# A nanobody against a clostridial phospholipid-binding protein

The target was a PBP family phospholipid-binding protein from Clostridia.

Target sequence: MNGLVVKTPAFENEGLIPKEYTGYGDDISPELHLTGIDEHAKSIIIIMDDMGHPVPAYNHWVIWNIPVMSIIPAHIPHGKTVETLSGAVQGRGYGRHRYKGPKPPFNWSHRYQFNVFTIDCMLDLPSASKKRDLLKAMNGHVLQQAELTGHYR

Starting nanobody, numbered sequentially along the chain: QVQLVESGGGLVQPGGSLRLSCAASGFDSEFLIMLVMGWFRQAPGQGLEAVAAIAVGNGSTYYADSVKGRFTISRDNSKNTLYLQMNSLRAEDTAVYYCAALPYEFDLNNRDSGYWGQGTLVTVSS

Predicted starting complex, target first:
């Protein structure tokens, strides 16, 4: 119970992710809307995982040092740094330095979790870093966490 | 060195049965859980078609609509062998059948993304 809520105009929580946000479509990141951001927040982190993958919580996307903002735009550009987000850093998930959306094979349906964090600092963490490195670096700095879940079939 | 070796193909009459086997070797156990293993077929003049598949890490299965109820995929972990039991065979099942081990989010337009057997011919003819 930390007051942070994440929503998206793209889909309802536990709803279906539209094709444009998947590897079967344009493979762009959805717009995220945050409410209840702690006044001490200094940056935002997003971790997106495939919860249906044989590898548990299979990481698709990691991005950190997003400036505090209530609306994180859709279609975050590819690259190690995101200039339109004040130099936010994209690490190495399944999407190397980019959002990589759902693309489950066949007719298999998966759950995808967007975990959004507010933290009390900016991280000095190189873009070569993966989810595990990010989790270690943010330990002790987390103010809030919220989750948004979508399905793709 | 990773190898996939198919066996069990041949000539069979309509309504008959065959069992295909695919012996897999050279895979790390940690790598294996990230793979989809399956049977894919190619009839003369046709593209490659997924017939049946199994996700090694969690056992999820897939069957093409054309084979549901007639074909059964299974895997023997101890022998690292994939099977396809093909019952009630029809002329349209005639094809070269390939065993494959593919990345979980594979692309059939790029066969180099995975490991493929040499194929085994199945002919269904009266």
């Amino acid at each position: 119970m930390n007051g942070l809520v994440v929503k998206t105009p793209a889909f309802e929580n536990e709803g279906l992710i539209p094709k444009e946000y998947t590897g079967y479509g344009d493979d762009i990141s959805p717009e995220l809307h945050l409410t209840g951001i702690d006044e001490h927040a200094k940056s935002i982190i997003i971790i997106m995982d495939d919860m249906g993958h044989p590898v548990p919580a299979y990481n698709h996307w990691v991005i950190w040092n997003i400036p505090v903002m209530s609306i994180i735009p859709a279609h975050i550009p590819h690259g190690k740094t995101v200039e339109t987000l004040s130099g936010a850093v994209q690490g190495r998930g399944y999407g190397r330095h980019r959002y990589k959306g759902p693309k489950p094979p066949f007719n298999w349906s998966h759950r995808y979790q967007f975990n959004v964090f507010t933290i009390d600092c900016m991280l000095d963490l190189p873009s070569a870093s993966k989810k595990r490195d990010l989790l270690k670096a943010m330990n002790g700095h987390v103010l809030q966490q919220a989750e948004l879940t979508g399905h793709y079939r | 060195q990773v190898q996939l070796v198919e066996s069990g193909g041949g000539l069979v009459q309509p309504g008959g049965s065959l069992r295909l086997s695919c012996a897999a070797s050279g895979f790390d156990s940690e790598f294996l859980i990230m793979l989809v293993m399956g049977w894919f077929r190619q009839a003369p003049g046709q593209g490659l078609e997924a017939v049946a598949a199994i996700a090694v890490g969690n056992g999820s299965t897939y069957y093409a609509d054309s084979v549901k109820g007639r074909f059964t995929i299974s895997r023997d972990n101890s022998k690292n062998t994939l099977y396809l039991q093909m019952n009630s065979l029809r002329a349209e099942d005639t094809a070269v059948y390939y065993c494959a081990a593919l990345p979980y989010e594979f692309d059939l337009n790029n066969r180099d993304s995975g490991y493929w057997g040499q194929g085994t011919l199945v002919t269904v003819s009266s």

All structures and binding effects described here were computed, and none was measured.

## CDR1 and CDR3

The first mutant, S29E+M34A, altered the binder's CDR1, where S29 had no lasting target contact and M34 only grazed target V55. It was predicted to gain affinity and became the working design. E29 also found no steady partner and A34 still grazed V55, so the contacts did not explain the gain.

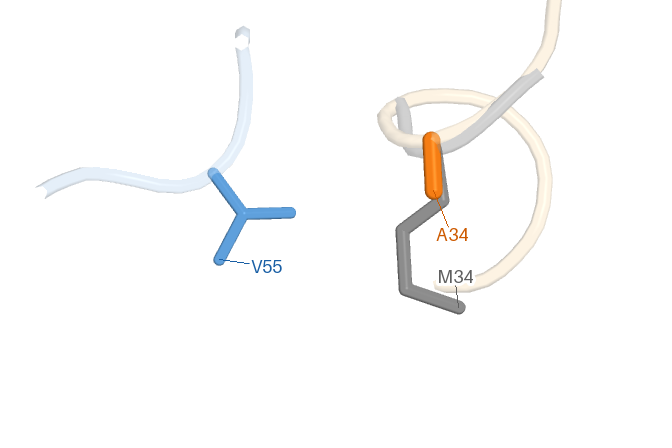
M34A beside target V55, with the old side chain gray, the new one orange and the target blue. Each close-up shows one of several predicted models, with close polar atoms joined by dashes; a bond that most other predictions lack is treated as absent in the text.

N58S+Y104F+E105D+F106P reached into CDR2 and CDR3. Binder N58 had touched target P54, while Y104 lay against target H53, P54, P105, W108 and H110, hydrogen-bonding to the last. E105 had met target Y94 and K103, and the binder's F106 had rested on the target's P105 and F106. Predicted affinity probably sank far below that of the working design. No reliable binding mode emerged, perhaps because a hydroxyl, an aromatic ring and some side-chain reach vanished together.

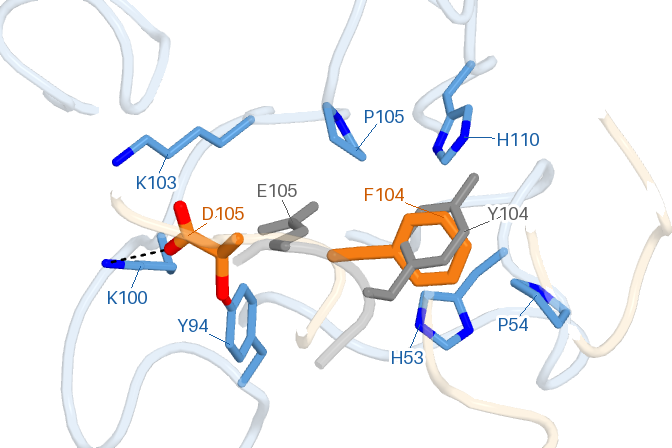
Y104F and E105D among target H53, Y94, K103 and H110.

## Around target F106 and W108

I33F+Y62N replaced an isoleucine that brushed target P54 and a CDR2 tyrosine lying against target F106 and W108. As modelled, this mutant may well have bound far less tightly than the working design. Its placement was uncertain, plausibly because a small, polar asparagine could not cover those aromatic side chains.

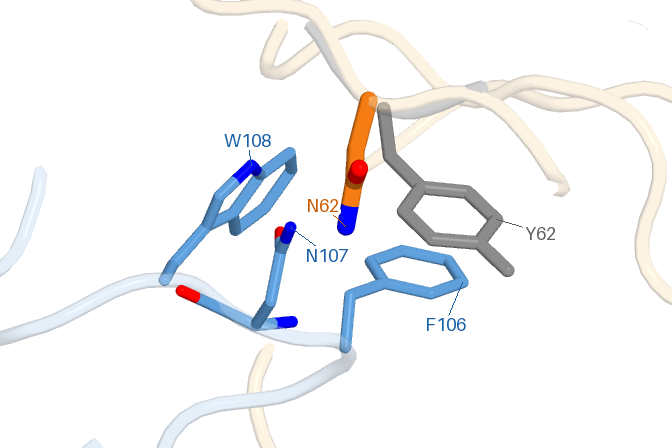
Y62N, overlaid on the earlier pose, near target F106 and W108.

In V36Y+T61Y, the original CDR1 valine had touched target F106 and W108, and the CDR2 threonine's backbone had hydrogen-bonded to that tryptophan. The mutant was predicted to lose much affinity, and gave no convincing complex. Since a backbone bond needs no particular side chain, crowding at position 36 seemed the likelier cause, though neither substitution was tested alone.

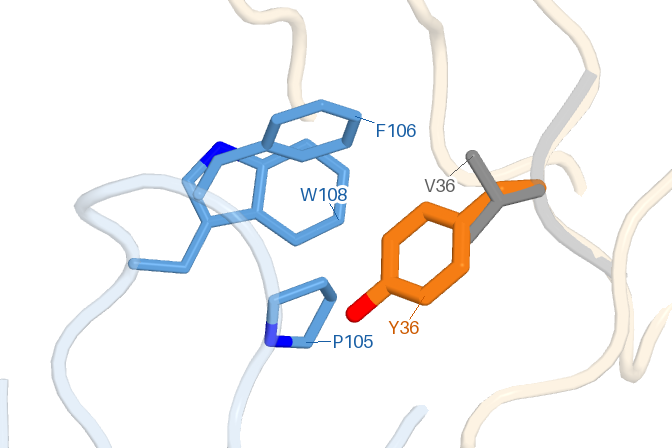
V36Y, overlaid on the earlier pose, near target P105, F106 and W108.

S60R+P103D changed a CDR2 serine resting on target W108 and a CDR3 proline with no steady partner. Computed affinity probably rose, and both substitutions entered the working design. R60 stayed against W108, while D103 touched and hydrogen-bonded to target Y94. Binder E105 now bonded to Y94 through its backbone instead and gained a salt bridge to target K100, although binder V36 lost contact with W108. The richer polar network may have helped, as may arginine's long side chain beside the indole.

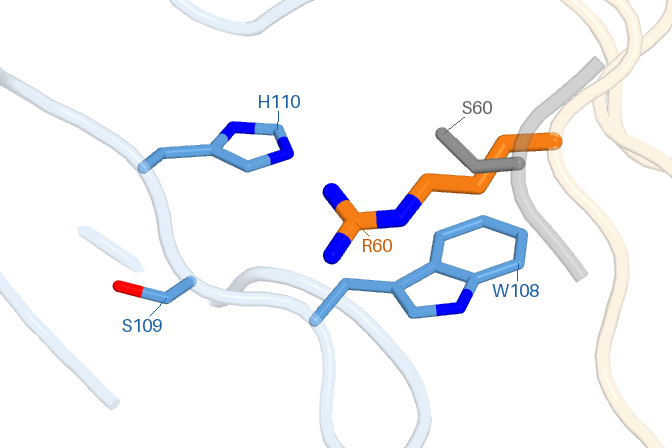
S60R beside target W108, S109 and H110.

## The CDR2 and CDR3 tyrosines

Before A55T+R60I+Y104W+S113D, binder A55 and R60 adjoined target W108, Y104 bonded to target H110, and S113 had no stable contact. By prediction, the mutant may well have bound far more weakly than the working design. It could not be placed reliably; branched or enlarged side chains possibly crowded W108.

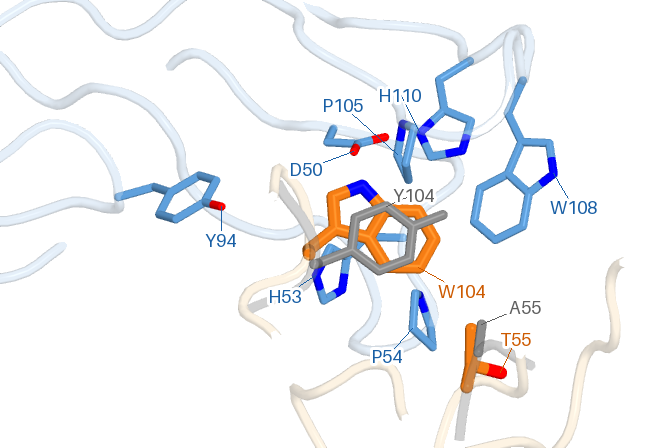
Y104W and A55T near target H53, P54, W108 and H110.

A34V+Y104I exchanged an alanine that skimmed target H53 and V55, along with the tyrosine bonded to target H110. A large loss of affinity was predicted, with no dependable structure for the complex. Isoleucine offered neither a flat ring nor a hydroxyl, which probably mattered in this site of prolines and aromatic residues.

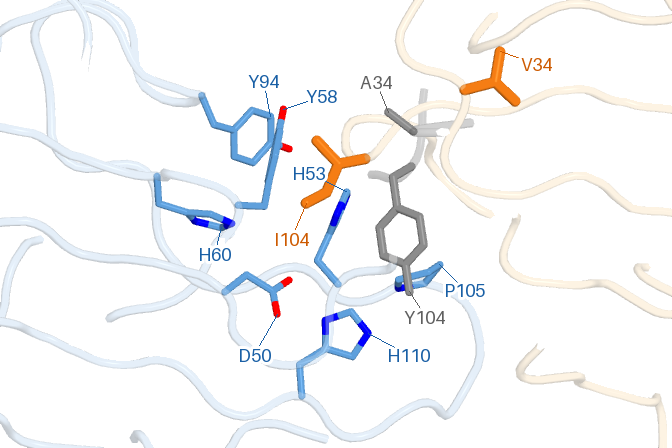
Y104I and A34V with target H53, P105 and H110.

R60G+Y62F altered two binder residues lying on target W108, the tyrosine also meeting target F106. Modelled affinity probably fell far below that of the working design. F62 kept both partners and binder V36 regained W108, but G60 scarcely reached it. Binder E105 lost a hydrogen bond to the target's K103 backbone, though it also escaped the like charge of target D50. Uncovering W108 was a plausible cost, but the missing tyrosine hydroxyl could also have contributed.

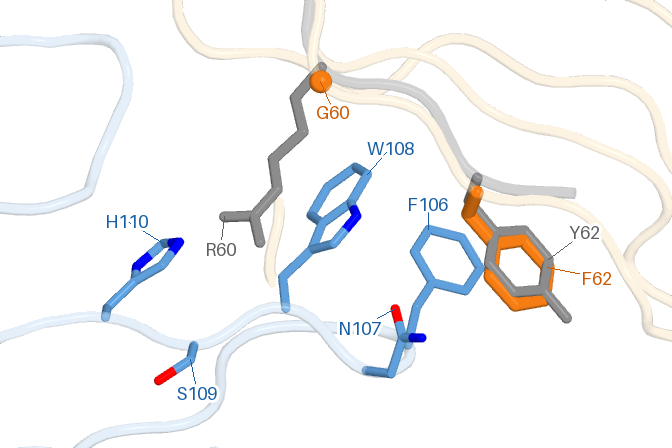
Y62F and R60G beside target F106, W108 and H110.

Y62D+D103Y replaced the ring against target F106 and W108 and the aspartate bonded to target Y94. In the calculations, it may well have bound much less tightly than the working design. No trustworthy pose resulted, perhaps because a charge now faced aromatic rings while a bulky ring disrupted the polar network.

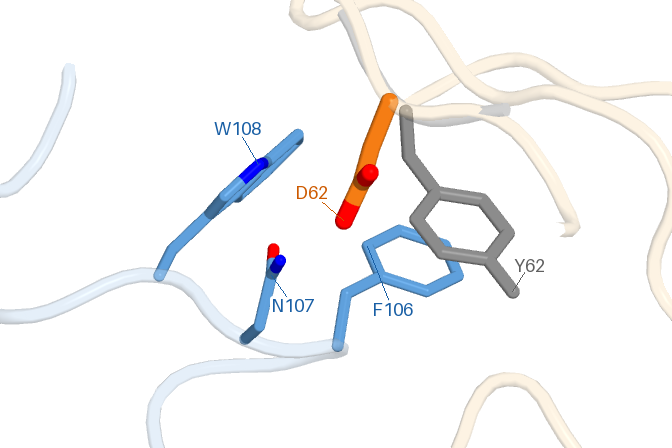
Y62D, overlaid on the earlier pose, near target F106 and W108.

## The rim near target P54 and V55

Of the binder residues changed in F31E+I33A+N109G+S113D, only I33 in CDR1 had a steady partner, target V55. The mutant was predicted to gain affinity and became the working design. A33 merely brushed target P54 and V55, the other three still lacked lasting contacts, and binder T61 lost its backbone bond to target W108. These contacts left the improvement unexplained.

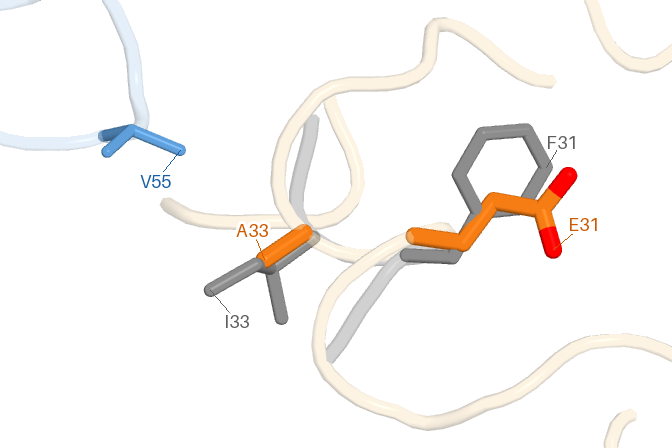
I33A and F31E with target V55.

N58D+R60S+Y62M+D107W altered CDR2 residues touching target P54, W108 and F106, plus a CDR3 aspartate grazing target K103. Expected affinity probably dropped far below that of the working design, and the binding mode became uncertain. Loss of the ring at position 62 was again a suspect, among several.

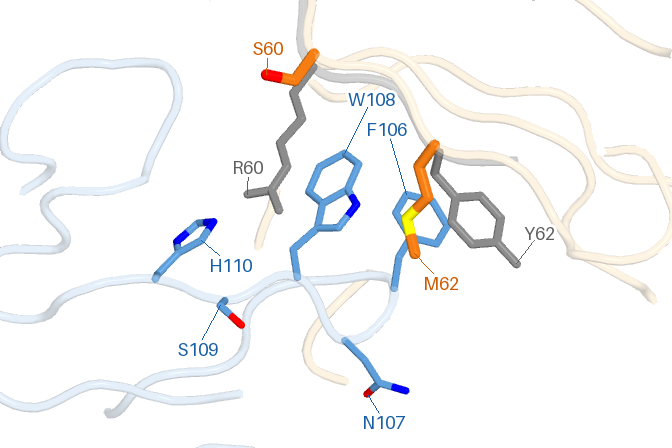
Y62M and R60S, overlaid on the earlier pose, near target F106 and W108.

## From target W108 to Y94

R60N+Y104W replaced the arginine on target W108 and the tyrosine bonded to target H110. As computed, it may well have bound far less tightly than the working design. W104 kept the tyrosine's neighbours but not its hydrogen bond, and N60 hardly reached W108. Binder T61 recovered its backbone bond, while V36 left target F106, and E105 drew away from target D50 and lost its bond to target K103. The missing bonds and thinner cover on W108 were both plausible causes.

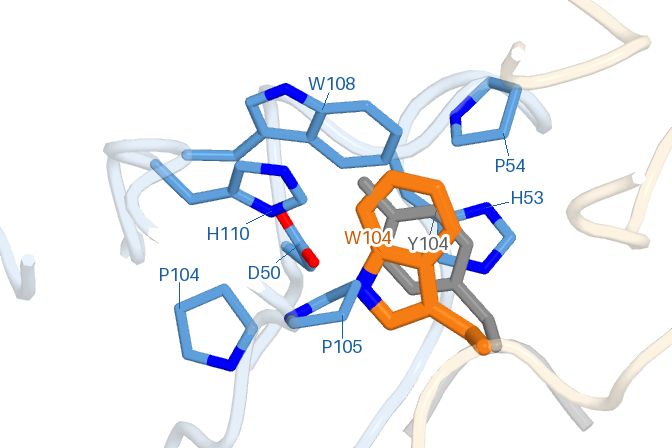
Y104W among target H53, P54, P105, W108 and H110.

In A33V+R60Y, the outgoing alanine had skimmed target P54 and V55, and the arginine had lain along target W108. The mutant was predicted to lose affinity. V33 made equally faint contact, Y60 still covered W108 and binder T61 regained its bond, so the contacts gave no clear reason. Arginine's positive charge may have suited the indole better than a neutral ring did.

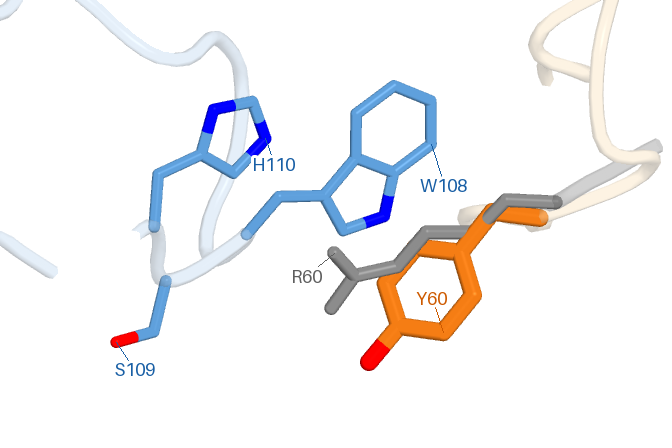
R60Y beside target W108, S109 and H110.

A55Y+E105V changed an alanine tucked against target P54 and W108, and the glutamate linked to target Y94, K100 and K103. Predicted affinity probably sank far below that of the working design. No credible complex remained. Tyrosine may have been too large, and valine could not form the salt bridge.

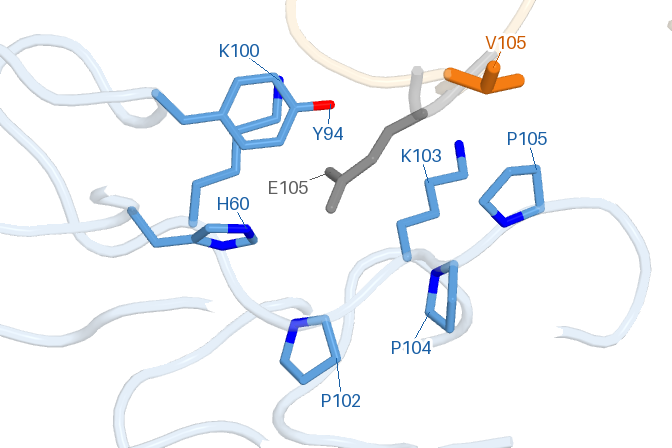
E105V among target Y94, K100 and K103.

Y104G+E105L replaced the adjacent CDR3 residues bonded to target H110 and K100, respectively. As modelled, it may well have bound much more weakly than the working design, and its position was unresolved. Losing both ring and carboxylate presumably outweighed any relief from repulsion by target D50.

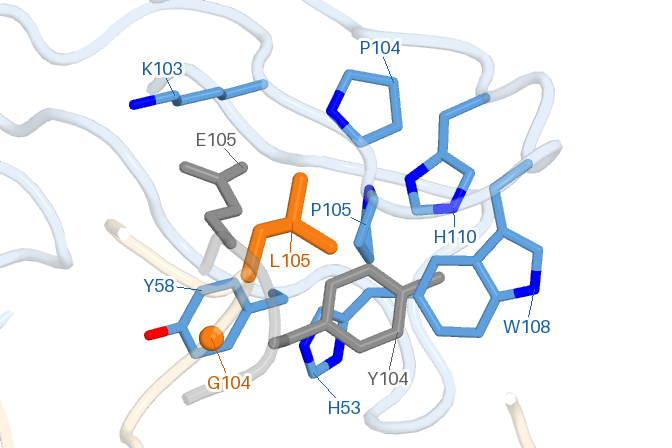
E105L and Y104G near target H53, K103, P105 and H110.

## The whole interface

The best design carried S29E+F31E+I33A+M34A+S60R+P103D+N109G+S113D. It was predicted to bind far better than the starting nanobody, through a confidently modelled interface.

Final sequence: QVQLVESGGGLVQPGGSLRLSCAASGFDEEELAALVMGWFRQAPGQGLEAVAAIAVGNGRTYYADSVKGRFTISRDNSKNTLYLQMNSLRAEDTAVYYCAALDYEFDLGNRDDGYWGQGTLVTVSS

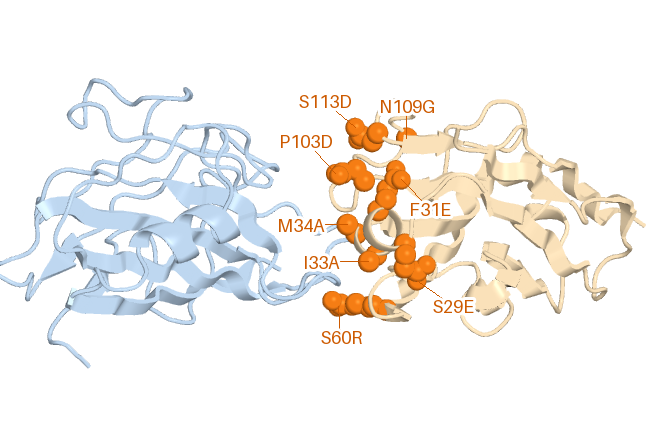
The final complex, with the target pale blue, the binder pale orange and the substituted side chains as orange spheres.

The predictions favored a binder that enclosed target F106 and W108 with tyrosine at 62, phenylalanine at its own 106, arginine at 60 and compact side chains at 36, 53 and 55. They favored tyrosine at 104, combining broad ring contact with a hydrogen bond to target H110, and acidic residues at 103 and 105 facing target Y94 and K100. Alanines and acidic residues were accommodated at the CDR1 rim.

Because substitutions always came in groups, individual preferences remained inferences. On that evidence, the predictions disfavored bulk at binder positions 36 and 55, replacement of either Y62 or Y104, and removal of the charge from R60 or E105.